Biochemist: The target is a bacterial NusG-like N-terminal domain-containing protein: MLWYLLKTWEGKEKDLVDEIRRTVPPSVYDECFVIYQERIWRKQQRSVVHVEILFPGSVFLTCEDKGSSINRFEQVPAIAKLVATGSLTILPMMREDGEFLGKISGKDHTVRLSYVQKDEQGKVCRITEPLQICRGQIEKYQFKKRYAMIRHRLWGEERAIVLGIILKEDAQRKLLYENMEVSVERGAGDFIRDHIEGGY

The starting binder is this nanobody, numbered sequentially along its chain: QVQLQESGGGLVQPGGSLRLSCTASESISNFRIIGWYRQISGKERELVARIHTSFGITDYSDSVKGRFTITRDNTKNTVYLQMNSLKRGDTAVYYCNALRLFGGKLQNIWGQGTQVTVSS

Predicted starting complex, target first:
Amino acid sequence: MLWYLLKTWEGKEKDLVDEIRRTVPPSVYDECFVIYQERIWRKQQRSVVHVEILFPGSVFLTCEDKGSSINRFEQVPAIAKLVATGSLTILPMMREDGEFLGKISGKDHTVRLSYVQKDEQGKVCRITEPLQICRGQIEKYQFKKRYAMIRHRLWGEERAIVLGIILKEDAQRKLLYENMEVSVERGAGDFIRDHIEGGY
Amino acid sequence: QVQLQESGGGLVQPGGSLRLSCTASESISNFRIIGWYRQISGKERELVARIHTSFGITDYSDSVKGRFTITRDNTKNTVYLQMNSLKRGDTAVYYCNALRLFGGKLQNIWGQGTQVTVSS
Repeated sequence: MLWYLLKTWEGKEKDLVDEIRRTVPPSVYDECFVIYQERIWRKQQRSVVHVEILFPGSVFLTCEDKGSSINRFEQVPAIAKLVATGSLTILPMMREDGEFLGKISGKDHTVRLSYVQKDEQGKVCRITEPLQICRGQIEKYQFKKRYAMIRHRLWGEERAIVLGIILKEDAQRKLLYENMEVSVERGAGDFIRDHIEGGY
Repeated sequence: QVQLQESGGGLVQPGGSLRLSCTASESISNFRIIGWYRQISGKERELVARIHTSFGITDYSDSVKGRFTITRDNTKNTVYLQMNSLKRGDTAVYYCNALRLFGGKLQNIWGQGTQVTVSS
């Protein structure tokens, strides 16, 4: 499975995914997606799960290593126009980059929160996936901001990557999920309504 | 299309027990949250119990703590609600609910509901 980085304007990632899905035959590629991450925001006495784009301006495209699939992708008129106008840059990724991103984001392309547990002395004694996959690369924890910083080589450069963490105190209270868009079915009630502070 | 199928509802005497089951059409590890809500006649739907799948954290409403237990079986894609010491006030339609995050969009998925009636 080959991975390609599609660079676009920040804030245009979902539009690009939609355009590709609309204009490019499915036989040309496997998946086209944005990678998201979960973060904890502290709001008063509550912990809210927020979802954000992990790499702003970045869209990912996968295809089988079966000849010139990316050439067929680049030849699609809508794609060729985006490249020619500078709205899209297409970069091949190293195999290691795709393997890493695939491991931490899973099948739903979202890097989940990692549980971090401290012992009685305040030392980290347990971490869960996906952060556990990166254990040897953890540079620091920012507990108040609910993240761990790892240092990892992506796209030929060492990069600081911030991954969301959840602590025991967050787990002991109601977690609320904040969504950028929510569908509420008739007769089903409002699940988000029950658990989003200030949102209902 | 992800689907949730409930079973195990029925009529029970006060102090009795029931076990509800909710089976998903896909792995329940793919959800962020799965659990149970209920709607008592004339009232708004309320949380009963839920599991936060990534962390194994359970939440219970105060009205059911100590009486109800939510559990899961990942091999059967099923979540159970064990309801003990049932009271007339537990009479409601019980709904399975799952929260799925896909493509940055939060999706609520509801079952059709199962009636639980506590009556002497």

Structural biologist: All structures and binding changes here are computational predictions, not experimental observations.

Biochemist: What does Arg32Tyr do in the binder's CDR1?

Structural biologist: The predicted effect is negative, so the starting design remains the incumbent, our best so far. A flexible, positively charged side chain gives way to a neutral aromatic ring. Neither design can be placed reliably on the target, so I can't tie the loss to a contact.

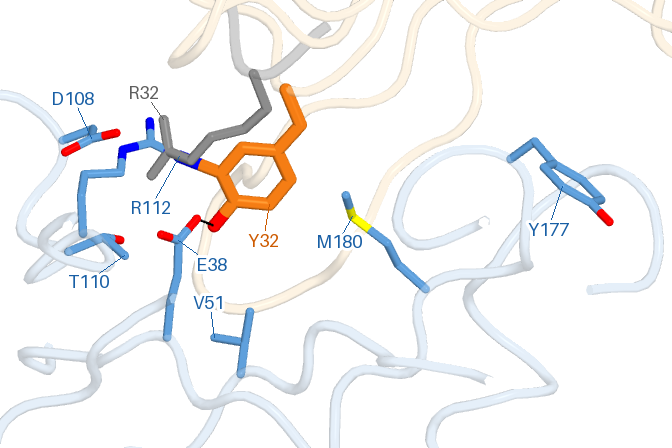
Arg32Tyr, with the old side chain in gray, the new one in orange, and target residues including Glu38, Asp108 and Tyr177 in blue. Dashes in these pictures mark polar contacts in a single prediction; the text follows the consensus of the predictions, so the two can differ.

Biochemist: How about Phe55Asp, in CDR2?

Structural biologist: This variant is predicted to bind worse than the incumbent. Its position on the target is uncertain. Since a hydrophobic ring becomes a small carboxylate that is costly to bury, one tentative reading is that position 55 prefers a nonpolar side chain.

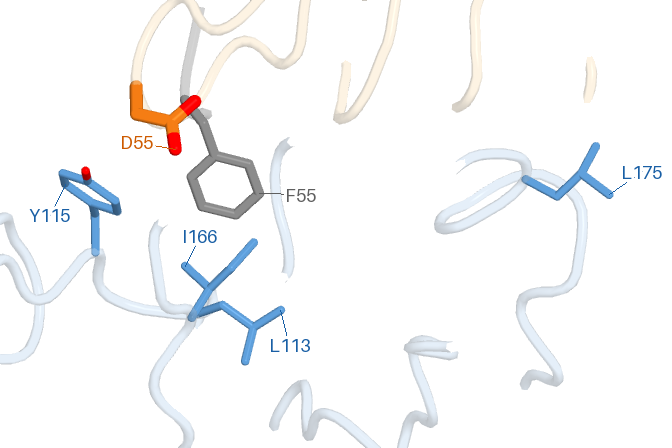
Phe55Asp with target residues Leu113, Tyr115, Ile166 and Leu175.

Biochemist: And Ile57Tyr, in the same loop?

Structural biologist: It is predicted to be harmless but no improvement, so the incumbent stays. A branched aliphatic side chain and a larger phenol come out about even, with no dependable contacts to say why.

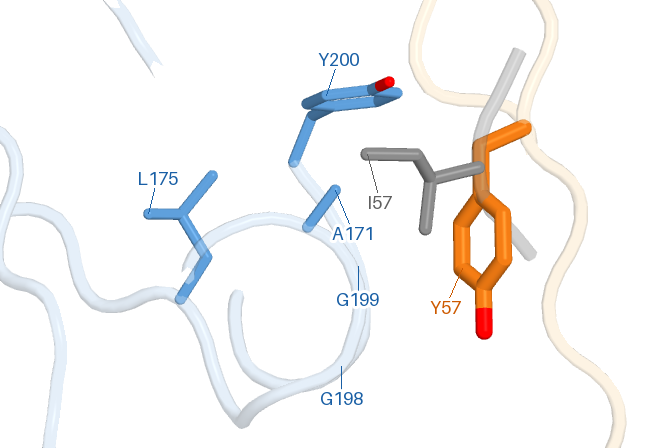
Ile57Tyr with target residues including Ala171, Leu175 and Tyr200.

Biochemist: What if both CDR2 positions change, as Phe55Ile/Ile57Thr?

Structural biologist: The predicted effect is neutral, and neither change is kept. Position 55 loses its ring but stays hydrophobic, while 57 becomes smaller and more polar. That fits a nonpolar preference at 55, though the binding geometry is unresolved and the two changes could offset each other.

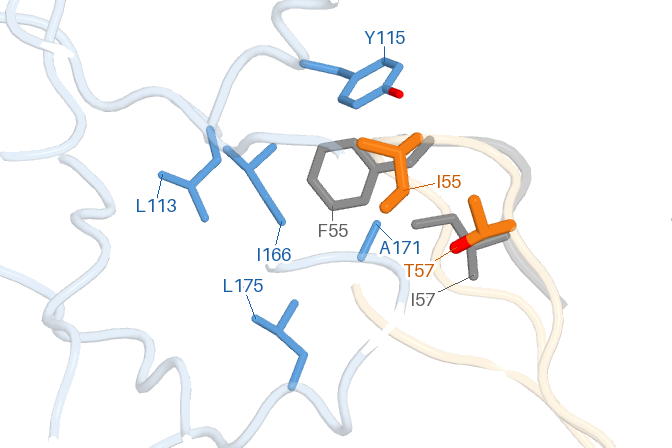
Phe55Ile/Ile57Thr with target residues Leu113, Tyr115, Ile166, Ala171 and Leu175.

Biochemist: How does Arg32Phe/Asp59Gly fare, spanning CDR1 and CDR2?

Structural biologist: The pair is predicted to be harmful and is dropped. It removes a charge from each loop, and glycine may also loosen the backbone. Without a trustworthy complex or either change on its own, I can't divide the blame.

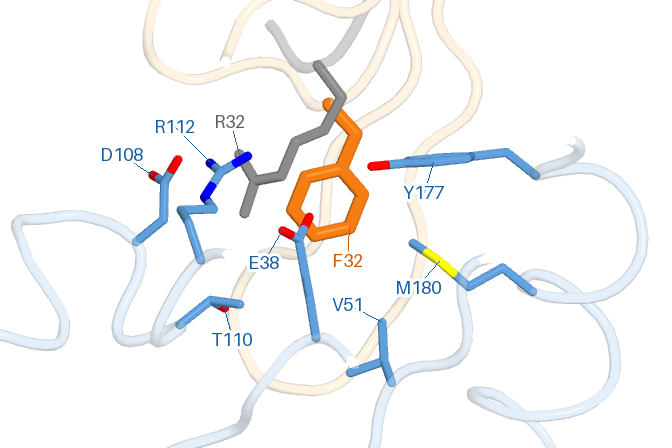
The Arg32Phe change with target residues including Glu38, Asp108, Arg112 and Tyr177.

Biochemist: What about Arg50Lys, at the start of CDR2?

Structural biologist: It is predicted to bind about as well as the incumbent, which keeps its place. Lysine retains the positive charge without the guanidinium group. The placement is too uncertain to tell whether that charge meets the target.

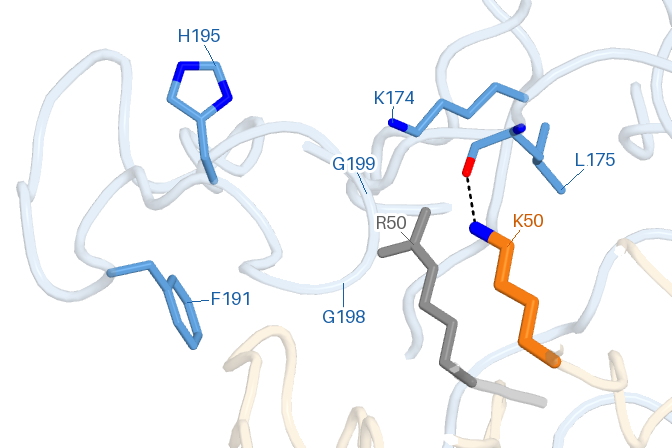
Arg50Lys with target residues including Lys174, Leu175 and Phe191.

Biochemist: Take Ile57Val/Leu101Glu, in CDR2 and CDR3.

Structural biologist: That variant is predicted to bind worse, so it is set aside. Valine trims only one carbon, whereas glutamate puts a charge where a hydrophobic group was. I suspect the glutamate, but it isn't tested alone, and there are no reliable contacts to consult.

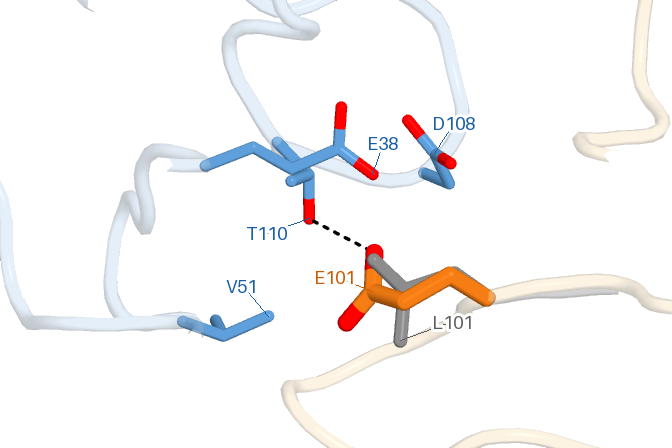
The Leu101Glu change with target residues Glu38, Val51, Asp108 and Thr110.

Biochemist: Back in CDR1, what does Arg32Asn do?

Structural biologist: Its predicted effect is negative, and arginine stays. Asparagine can form hydrogen bonds but is short and uncharged. The complex is still poorly defined, so I can only infer that polarity alone isn't enough here.

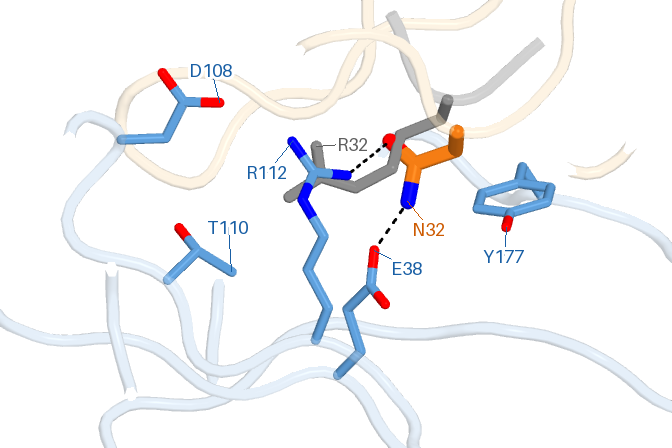
Arg32Asn with target residues Glu38, Asp108, Thr110, Arg112 and Tyr177.

Biochemist: And Asp59Glu, in CDR2?

Structural biologist: This change is predicted to be harmless, without displacing the incumbent. The negative charge remains on a side chain one methylene longer. I can't assign a target partner to either acid.

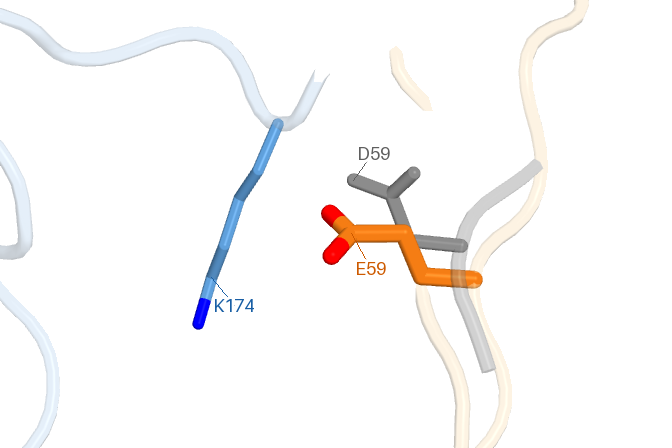
Asp59Glu with target residue Lys174.

Biochemist: What happens with Arg32Lys?

Structural biologist: Lysine is predicted to be harmful, so the starting design stands. Because the charge is preserved, the result suggests that arginine's reach or its flat guanidinium group, which can donate several hydrogen bonds, matters. That inference comes from chemistry, as this variant also has no settled orientation.

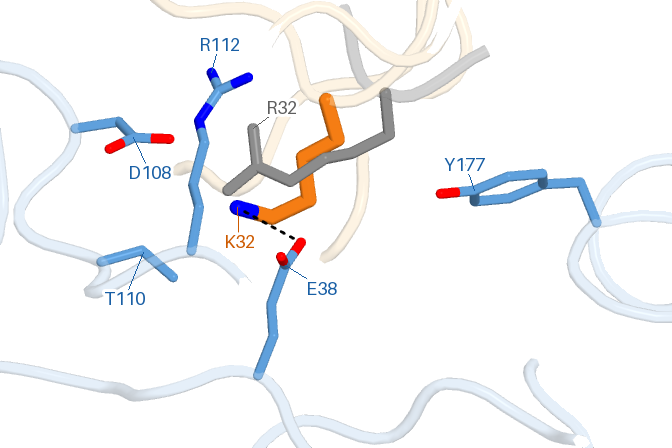
Arg32Lys with target residues Glu38, Asp108, Thr110, Arg112 and Tyr177.

Biochemist: How about Phe55Trp/Asn108Tyr, in the binder's CDR2 and CDR3?

Structural biologist: This variant is predicted to bind far better and becomes the incumbent, carrying both changes forward. The old residues have no definable contacts, but now there is an interface to read. The binder's Trp55 rests against the target's Leu113, Tyr115, Ile166 and Leu175, and hydrogen bonds to the backbone of Leu113. The binder's Tyr108 only grazes the target's Val184, Glu185 and Tyr200.

Tryptophan plausibly suits its hydrophobic patch because it offers a broader ring than phenylalanine, plus an NH donor. That also fits the poor result for aspartate and the neutral one for the isoleucine-containing pair. Still, neither change is isolated, so the gain belongs to both together.

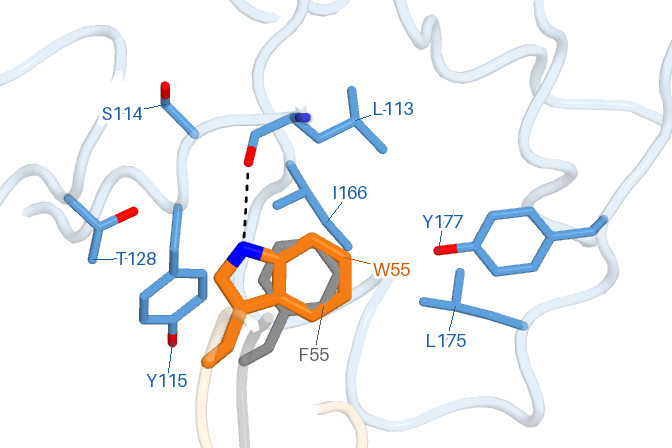
The Phe55Trp change with target residues including Leu113, Tyr115, Ile166 and Leu175.

Biochemist: On that background, what does His52Phe do in CDR2?

Structural biologist: The predicted effect is neutral, so histidine stays. It already lies against the target's Leu175, and phenylalanine keeps that contact while also reaching Tyr177. The extra packing brings no clear predicted benefit, and the contacts don't explain why.

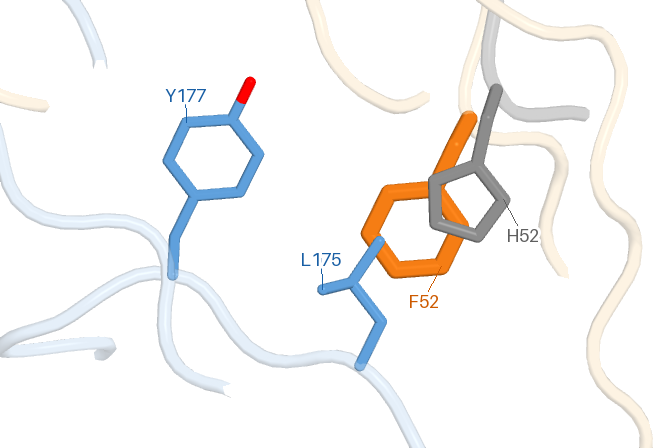
His52Phe with target residues Leu175 and Tyr177.

Biochemist: And Asn30Asp, in CDR1?

Structural biologist: It is predicted to bind worse than the incumbent and isn't kept. Asparagine just brushes the target's Lys107, Asp108 and Arg112, while aspartate forms a salt bridge with Lys107. However, the binder shifts, and its Gly103 loses a backbone hydrogen bond to the target's Tyr36. The rearrangement may cost more than the new charge pair provides.

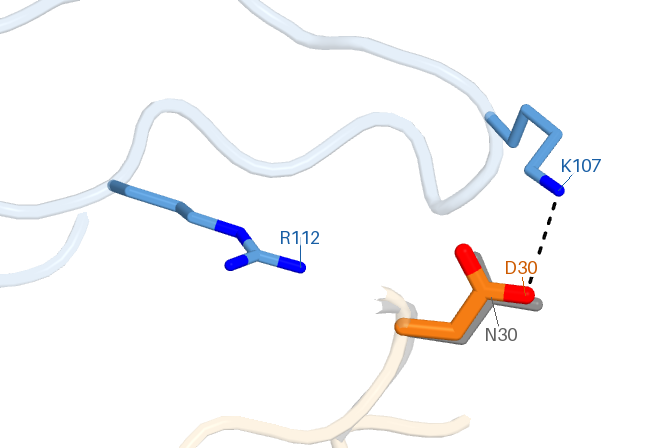
Asn30Asp with target residues Lys107 and Arg112.

Biochemist: What about Gly103Asp, in CDR3?

Structural biologist: That change is predicted to be helpful, giving a new incumbent. Glycine offers only its backbone hydrogen bond to the target's Tyr36. Aspartate keeps it and adds a salt bridge to the target's Arg21, on a helix. The binder moves here too, and its Arg32 gains a hydrogen bond to the backbone of the target's Thr110. The benefit probably comes from adding a complementary charge while preserving the existing bond, perhaps aided by the shift.

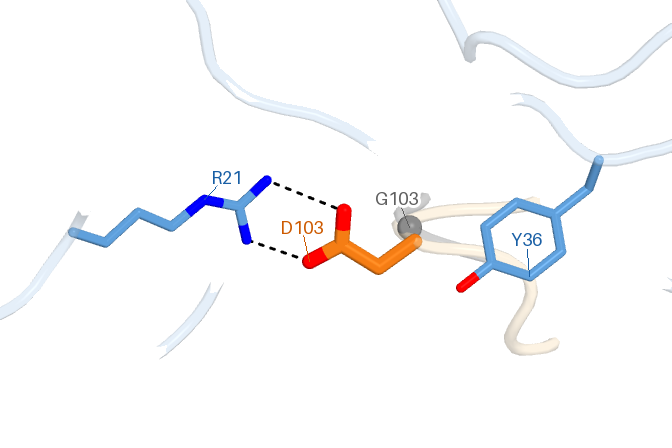
Gly103Asp with target residues Arg21 and Tyr36.

Biochemist: How does Asn97Phe fare, at the base of CDR3?

Structural biologist: The predicted effect is positive, and this variant takes over as the incumbent. Asparagine makes only glancing contact with the target's Tyr200, whereas phenylalanine sits against the target's helical Val184, a natural partner for a nonpolar ring. As the binder resettles, its framework Glu44 meets the target's Arg186 and its Leu101 meets the target's Tyr177, while its Tyr108 loses packing against Tyr200. The gain may therefore reflect the wider fit as well as the ring itself.

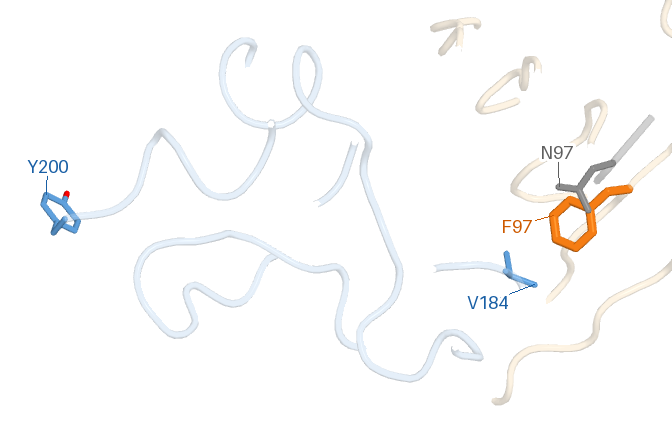
Asn97Phe with target residues Val184 and Tyr200.

Biochemist: Which design comes out best overall?

Structural biologist: The one carrying Phe55Trp/Asn97Phe/Gly103Asp/Asn108Tyr. It is predicted to bind far better than the start, with a confidently modelled interface. Its sequence is: QVQLQESGGGLVQPGGSLRLSCTASESISNFRIIGWYRQISGKERELVARIHTSWGITDYSDSVKGRFTITRDNTKNTVYLQMNSLKRGDTAVYYCFALRLFDGKLQYIWGQGTQVTVSS

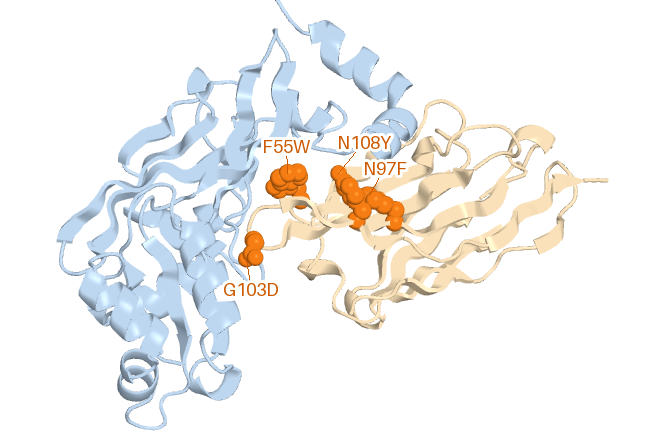
The whole final complex, with the target in pale blue, the binder in pale orange, and the side chains that differ from the start as orange spheres.

Biochemist: So what does this target want from a binder?

Structural biologist: The predictions favor large nonpolar side chains on its hydrophobic surfaces. Tryptophan at binder position 55 covers the target's Leu113, Tyr115, Ile166 and Leu175 and bonds to the backbone there. The binder's aromatic Tyr37, Phe97 and Tyr108 gather around the target's Val184, with Tyr108 also hydrogen bonding to the backbone of the target's Glu181. Leucines at binder positions 99, 101 and 106 all lean on the target's Tyr177.

The predictions also favor well-placed complementary charges. The binder's Arg32 forms salt bridges with the target's Glu38 and Asp108 and bonds to the backbone of Thr110, despite the like charge of the target's Arg112 nearby. That network may explain why no tested replacement matches arginine, although those variants have no reliable structures. The binder's acidic Asp103 and Glu44 pair with the target's Arg21 and Arg186, respectively.

The predictions argue against replacing the binder's Arg32, even with lysine, and against aspartate at 30 or 55. Glutamate at 101 is suspect, though only as part of a pair. The single changes tried at 50, 52, 57 and 59 make little predicted difference. An added contact appears most useful when the binder also keeps its backbone hydrogen bond from position 103 to the target's Tyr36.